# Reshaping a minibinder against Cgg triplet repeat-binding protein 1

The target is Cgg triplet repeat-binding protein 1 from Rhizophagus (a partial, provisionally annotated sequence).

Target sequence: MLKRKRNYKNVSVYIRCNEYEDIFRVDDKVLFCNYCNVSVEWRQKSTVDNHCNSQKHISNMESHEEQNKAQQLTLVSTQVAADLKKQVIEDLIEAFAIADIPLEKVNSLFPFFKKHVKNGGSIPQALTLRQIYLPNVFERYH

Starting binder sequence: MSKANRELMEFIIANSIKILKAAQEDKEEEAEEVFLGLEKMEEEELAASPGSERVRIRRKYAAFIKFLSSLYKLELN

Predicted starting complex, target first:
Amino acid sequence: MLKRKRNYKNVSVYIRCNEYEDIFRVDDKVLFCNYCNVSVEWRQKSTVDNHCNSQKHISNMESHEEQNKAQQLTLVSTQVAADLKKQVIEDLIEAFAIADIPLEKVNSLFPFFKKHVKNGGSIPQALTLRQIYLPNVFERYH
Amino acid sequence: MSKANRELMEFIIANSIKILKAAQEDKEEEAEEVFLGLEKMEEEELAASPGSERVRIRRKYAAFIKFLSSLYKLELN
Repeated sequence: MLKRKRNYKNVSVYIRCNEYEDIFRVDDKVLFCNYCNVSVEWRQKSTVDNHCNSQKHISNMESHEEQNKAQQLTLVSTQVAADLKKQVIEDLIEAFAIADIPLEKVNSLFPFFKKHVKNGGSIPQALTLRQIYLPNVFERYH
Repeated sequence: MSKANRELMEFIIANSIKILKAAQEDKEEEAEEVFLGLEKMEEEELAASPGSERVRIRRKYAAFIKFLSSLYKLELN
């Protein structure tokens, strides 16, 4: 049973590089691995495939992927926590305004947020809350 | 500040940590106890107030329910 033959003639280093998404670069007609920072003979596909399957290459790729994922997860988690904190602060200010409770009393909750909530130590002072948040809430109240 | 509002503020200060702990520990019954306490305070204030105050009182308690609900979504340190 014959398998389909591939054309091996006239391959360029640029064609070879493009067969592997974001693994290699070309410098002066030499194929370099971006993860291992070594040159790889490129004329035979099996030679390049063997490099990509090597333990050194796999380990280097995994290290880069783990670092990138950790950075993305940290960034997303920080933004979600900031959005929830903002919503909590806005709801608190709205509740105090509707109840006609002086906003200075929100300072009674500041130690609680600082101790118990992620990024809670950055809760604005009552004057800052009045300047930043109150214009939207106060107009609805009055 | 009215006596009712002072009692409400004290309730919120005393029970906000309960809401956060209930959320973290996945204990919905403990969070429900706080919300039920707030509903009882609303009913008591409504009963003690003229009918003309009903809309104001309901808006006030709805706002604090909204605050505690958003607090329930936060993570503890």

All structures here are computed rather than measured, as is every judgment that a change strengthens, weakens or preserves binding.

## Binder helix 3 and the target's helical face

The first variant makes the replacements Lys60Phe and Leu74His in the starting binder. Lys60 rests against target Ala99, and Leu74 sits among target Leu84, Val88 and Val117. The variant ranks far worse, and the start remains the running best. No reliable pose emerges, so the new contacts are unknown. A polar histidine may suit the greasy patch poorly, or the phenylalanine may crowd its site.

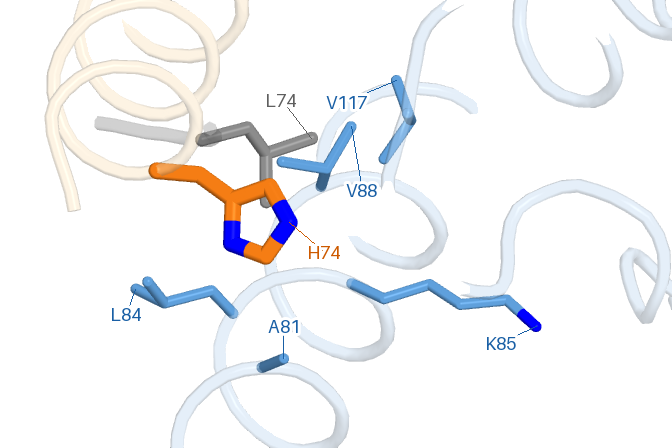
Leu74His, laid onto the earlier pose, with the old side chain gray, the new one orange, and target residues including Leu84, Val88 and Val117 blue. Here and below, any dashes link polar atoms that lie close in one sampled model; the description keeps to bonds found in a majority of the models.

Lys66Gly and Phe67His alter the middle of the same helix. Lys66 forms salt bridges with target Asp91 and Glu94, while Phe67 lies against target Val88, Asp91, Leu92 and Phe113. Predicted affinity is far lower, and both are discarded. This binder cannot be placed with confidence either. Glycine removes a charge and tends to loosen helices, and histidine makes a hydrophobic contact more polar, so either could be responsible.

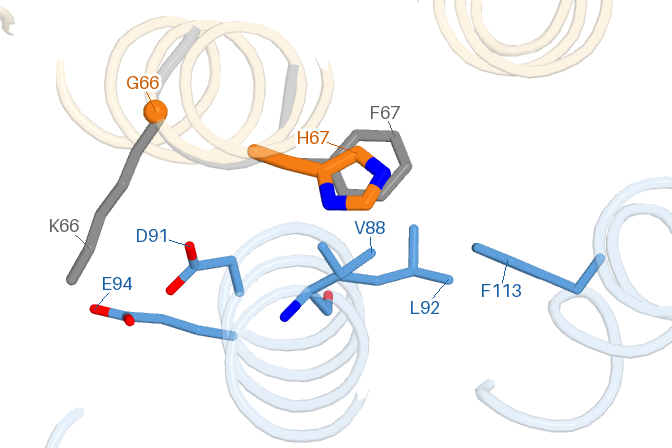
Lys66Gly and Phe67His, laid onto the earlier pose, near target Val88, Asp91, Leu92, Glu94 and Phe113.

The next variant pairs Asn5Val in helix 1 with Phe64Trp in helix 3. Asn5 hydrogen-bonds to the backbone of target Ala99 and touches target Ile101, and Phe64 meets target Ala95 and Phe96. It ranks about the same and is not kept. In a shifted pose, Val5 has no steady partner, while Trp64 retains the old ring's contacts and adds target Ile101. A larger aromatic seems tolerable, though gains and losses may be cancelling.

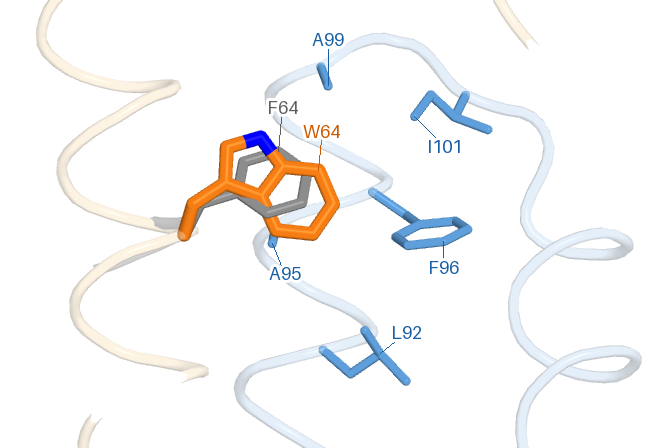
Phe64Trp near target Ala95, Phe96 and Ile101, with the old binder laid onto the new pose.

Ala63Ile and Phe64Ala redistribute bulk between neighbours. Both original residues touch target Ala95, and Phe64 also reaches target Phe96. The pair is predicted to weaken binding greatly and is dropped. With no trustworthy pose, the cause is uncertain: losing the ring may leave a cavity, or the branched isoleucine may fit badly.

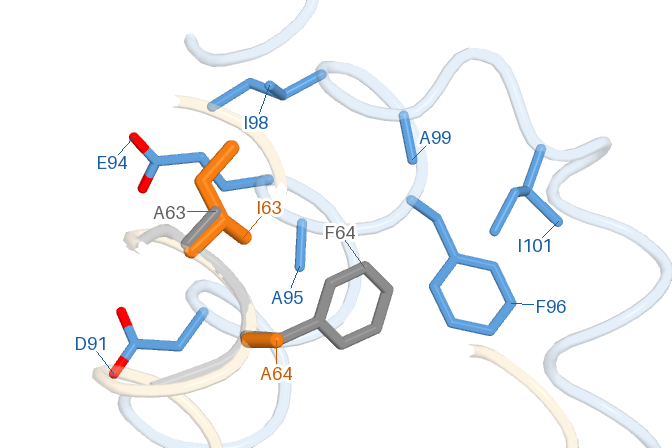
Ala63Ile and Phe64Ala, laid onto the earlier pose, near target Ala95, Phe96 and Ile98.

## The target's N-terminal region and the interface edges

Glu32Asn, Ser69Asn and Glu75Leu come together. Glu32 in helix 2 and Ser69 in helix 3 have no steady target partners, whereas Glu75 forms a salt bridge with target Lys118. Predicted affinity is essentially unchanged, so the start stays the running best.

The pose shifts. Asn32 hydrogen-bonds to the target backbone at Asn10 and Ser12, and Asn69 bonds to target Asn18. Meanwhile, the salt bridge disappears and the binder's tail loses contacts with target His116 and Val117, which may offset the gains.

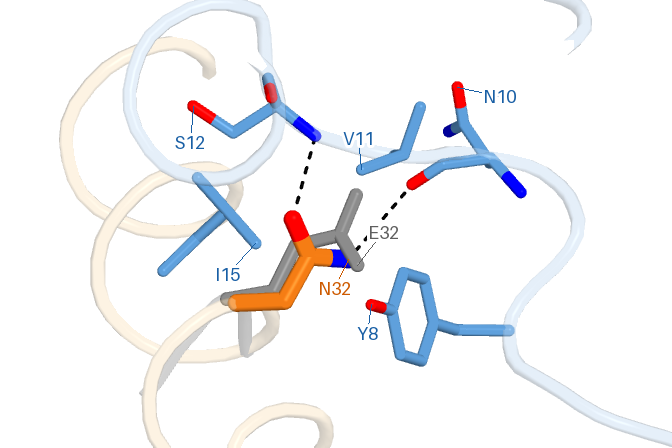
Glu32Asn near target Asn10, Val11, Ser12 and Ile15, with the old binder laid onto the new pose.

Another variant combines Glu32Asn with Ala31Leu, changing two helix 2 residues that lack steady target contacts. The modelled interface improves, and this becomes the running best. Leu31 reaches target Ile15. Asn32 again bonds to the target backbone at Asn10 and Ser12, and nestles against target Tyr8, Val11 and Ile15. An amide can both donate and accept hydrogen bonds, which plausibly suits this loop backbone, though neither replacement is tested alone.

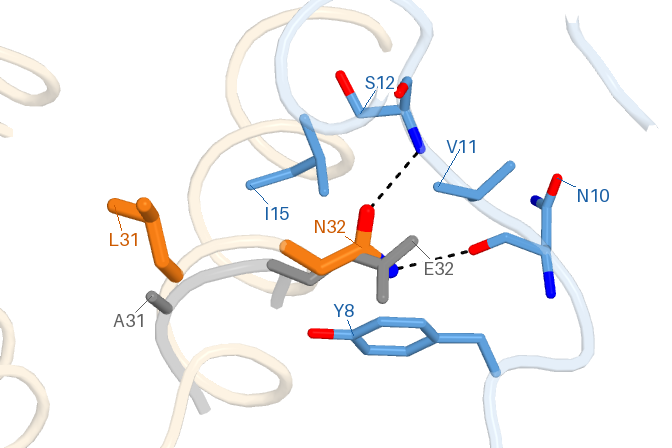
Ala31Leu and Glu32Asn near target Tyr8, Asn10, Ser12 and Ile15, with the old binder laid onto the new pose.

Asn5Ser and Ser69Asn follow. In the running best, Asn5 still engages target Ile101 and the backbone of target Ala99, and Ser69 now hydrogen-bonds to target Asn18. The variant ranks better, and both replacements are carried forward. The new residues keep the same partners, and binder Phe64 gains target Ala99. Hydrogen-bond geometry may be more favorable, but the contacts do not clearly explain the gain.

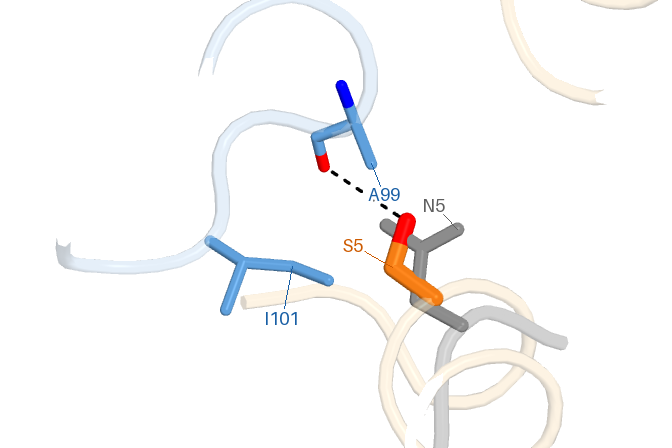
Asn5Ser beside target Ala99 and Ile101.

The next replacements are Lys3Arg, Glu28Lys and Ala62Ser. Lys3 has no steady partner, and Ala62 only grazes target Tyr14. Glu28, in helix 2, hydrogen-bonds to target Tyr8 and touches target Ile15, but lies near the like charge of target Glu19. Predicted affinity is lower, and none is kept. Lys28 merely brushes target Asn18, while binder Leu31 loses target Ile15 and binder Asn32 loses target Tyr8 and Asn10. A loosened helix 2 may outweigh any relief from repulsion.

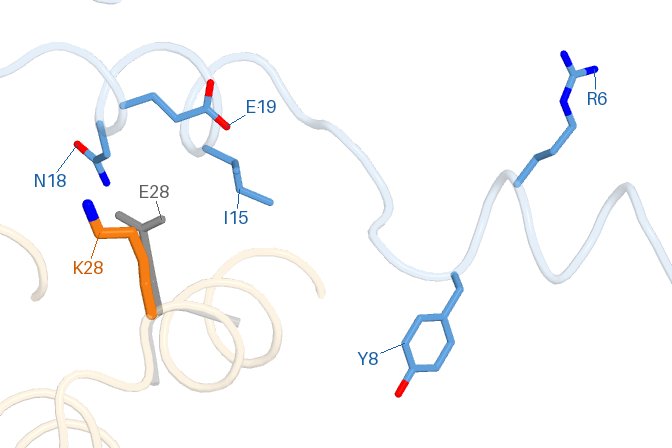
Glu28Lys among target Tyr8, Ile15, Asn18 and Glu19.

## The patch around target Phe112

Ser16Thr and Glu75Leu change helices 1 and 3, where Ser16 touches target Phe112 and Glu75 lies against target Lys118. The variant ranks about level with the running best, which stays. Both new side chains meet target Phe112, but binder Ile17 loses that ring, suggesting that contact is redistributed with little net gain.

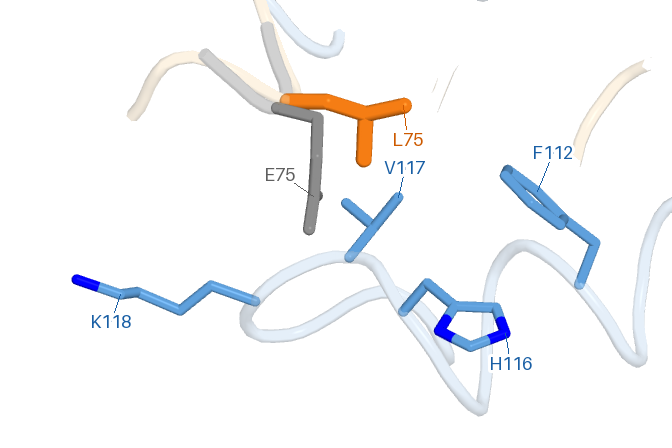
Glu75Leu near target Phe112, His116, Val117 and Lys118.

Ser16Thr and Glu75Leu are then tried with Val34Thr, at a helix 2 position with no steady target contact. This combination is predicted to strengthen binding and becomes the running best. Thr16 now meets target Leu109 and Phe113, and Leu75 only skims target Val117. Binder Ile17, Leu20 and Lys21 gain target Leu109, Phe113 and Phe112, respectively.

Only Val34Thr separates this variant from the previous one, so it makes the difference in this setting. Yet Thr34 has no steady target partner either. Its effect is presumably indirect, perhaps through how the binder's helices settle together.

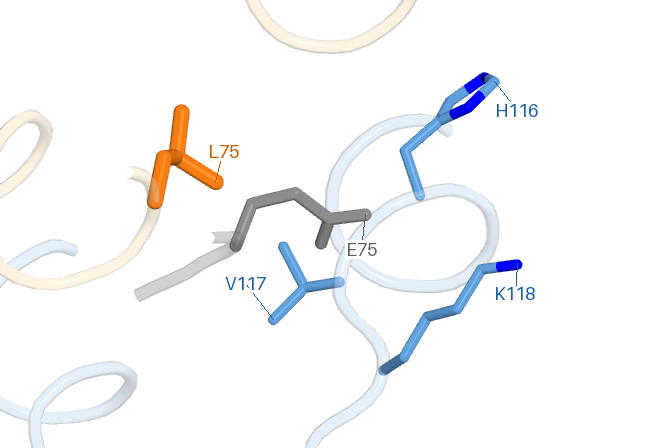
Glu75Leu near target His116, Val117 and Lys118.

## Binder helix 2 opposite target Glu19

Ala23Pro, in the loop before helix 2, is paired with Glu28Lys. Ala23 makes no steady target contact. Glu28 still lies by target Ile15 and Glu19, but no longer bonds to target Tyr8. Predicted affinity is higher, and both replacements join the running best.

Lys28 forms a salt bridge with target Glu19, turning repulsion into attraction, while Pro23 stays off the target. The earlier Lys28 variant lacked this bridge and had a hydrogen bond to lose, so context appears to matter. Proline may also help by stiffening the loop.

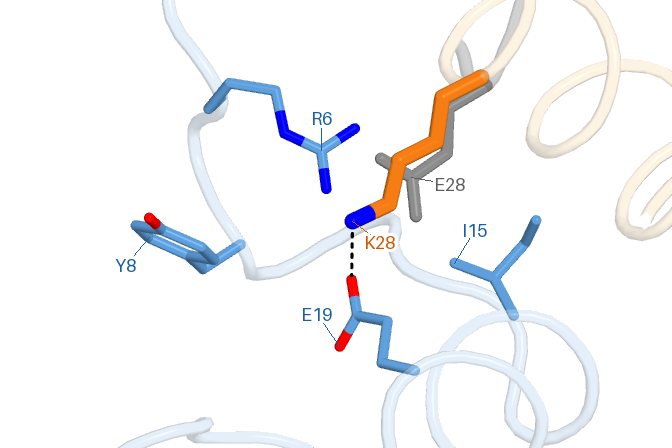
Glu28Lys near target Arg6, Tyr8, Ile15 and Glu19.

## Around target Tyr14 and Ala99

Ala63Leu and Ile65Val alter helix 3 residues that touch target Ala95 and Tyr14, respectively. Predicted binding holds steady, and neither is adopted. Leu63 extends to target Glu94 and Ile98, and Val65 keeps its partner, but binder Arg59 loses target Ile98 and binder Met9 loses target Phe96. Position 63 apparently has room, so size alone there is unlikely to explain the earlier result with Ala63Ile and Phe64Ala.

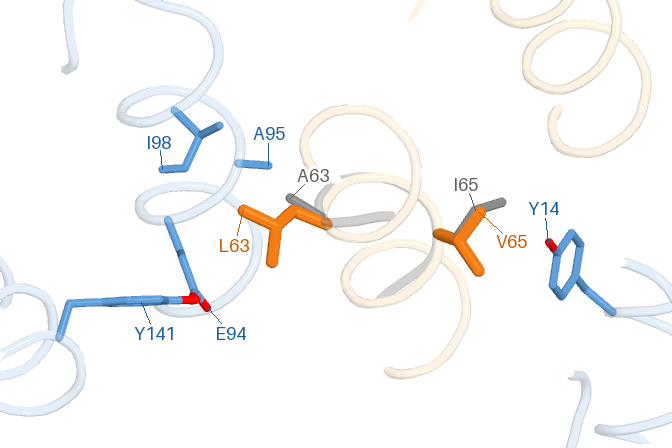
Ala63Leu and Ile65Val near target Tyr14, Glu94, Ala95 and Ile98.

Ser5Met comes next, with Phe35Ile. Ser5 bonds to the backbone of target Ala99, and Phe35 in helix 2 covers target Ser12, Tyr14 and Ile15. The modelled interface deteriorates, and the running best stands. Met5 trades the hydrogen bond for contact with target Asp100 and Ile101. Ile35 retains only target Ile15, probably because it cannot span the surface as the ring does.

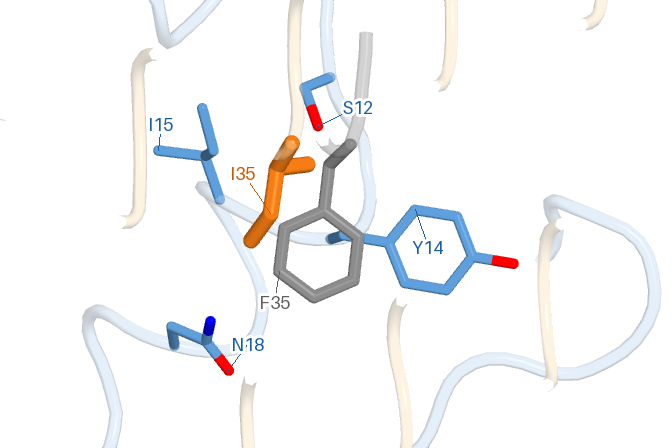
Phe35Ile beside target Ser12, Tyr14 and Ile15.

Ser5Met is also combined with Ile17Glu, replacing a helix 1 residue that touches target Leu109 and Phe112. This variant ranks about the same and is set aside. Met5 behaves as before, and Glu17 keeps only target Phe112. Since methionine is tolerated here, Phe35Ile is the likelier cause of the previous decline.

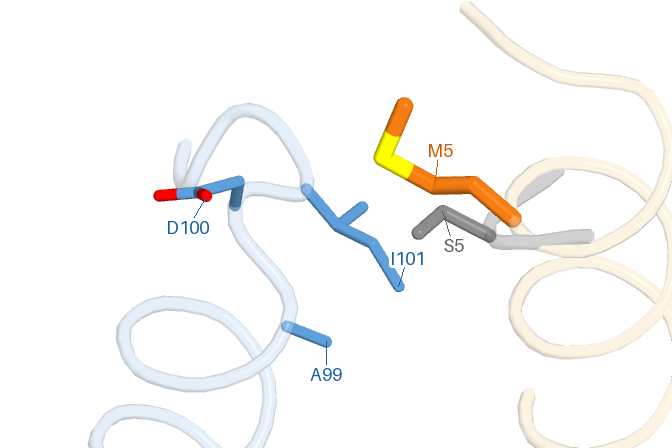
Ser5Met beside target Ala99, Asp100 and Ile101.

## Polar contacts with target Asp28 and Asn18

Glu33Tyr accompanies Arg58Lys. Glu33 in helix 2 has no steady partner, and Arg58 in helix 3 forms a salt bridge with target Asp28. Predicted affinity is about the same, so the running best is retained. Tyr33 makes no lasting contact and Lys58 preserves the bridge, suggesting that either positive side chain serves.

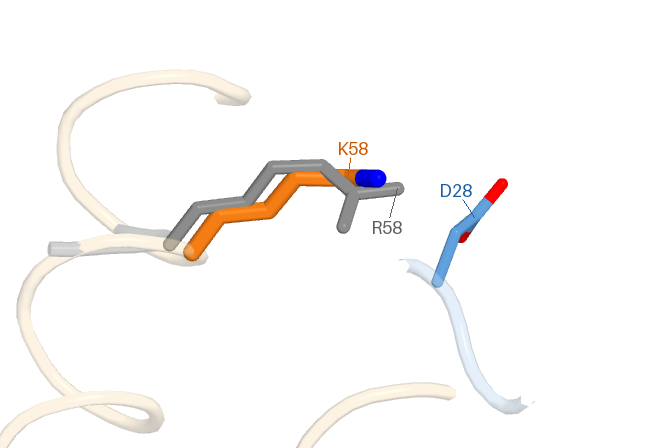
Arg58Lys beside target Asp28.

Glu30Arg and Asn69His replace a helix 2 residue with no steady target contact and the helix 3 residue bonded to target Asn18. The variant ranks worse and is not kept. Arg30 finds no partner, while His69 keeps the hydrogen bond and leans against target Asn18. These contacts do not explain the loss.

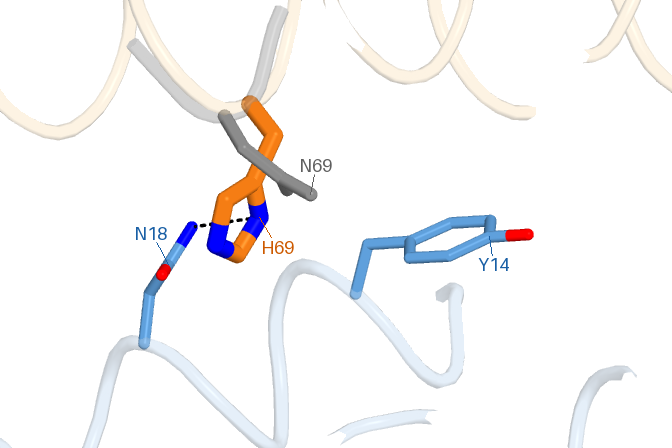
Asn69His near target Tyr14 and Asn18.

## The whole interface

The overall best design carries Asn5Ser, Ser16Thr, Ala23Pro, Glu28Lys, Ala31Leu, Glu32Asn, Val34Thr, Ser69Asn and Glu75Leu. It ranks far better than the start, and its interface is predicted with confidence.

Final binder sequence: MSKASRELMEFIIANTIKILKAPQEDKKEELNETFLGLEKMEEEELAASPGSERVRIRRKYAAFIKFLNSLYKLLLN

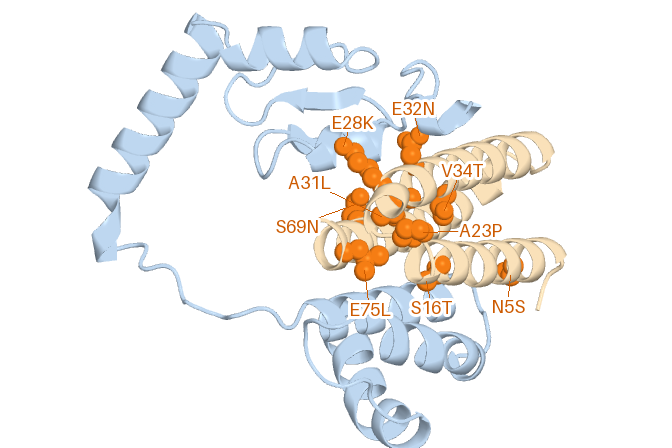
The final complex, with the target pale blue, the binder pale orange, and side chains that differ from the start as orange spheres.

The predictions favor keeping the core of binder helix 3: aromatics at 64 and 67, leucine at 74, and lysines at 60 and 66, the latter facing target Asp91 and Glu94. On binder helix 1, they favor threonine at 16 amid hydrophobic neighbours that cover target Leu109, Phe112 and Phe113. Serine at 5 and asparagine at 69 are favored as a pair, each supplying a hydrogen bond.

Against the target's N-terminal region, the favored binder offers a backbone-binding amide at 32 alongside Leu31, a broad ring at 35, and positive charges at 28 and 58 placed to reach target Glu19 and Asp28. Binder Thr34, and possibly Pro23, appear to contribute without touching the target.

The predictions argue against shrinking the binder's rings at 35 and 64, putting histidine at 67, 69 or 74, or placing glycine at 66. Each of these was tried alongside another replacement, so each warning remains an inference.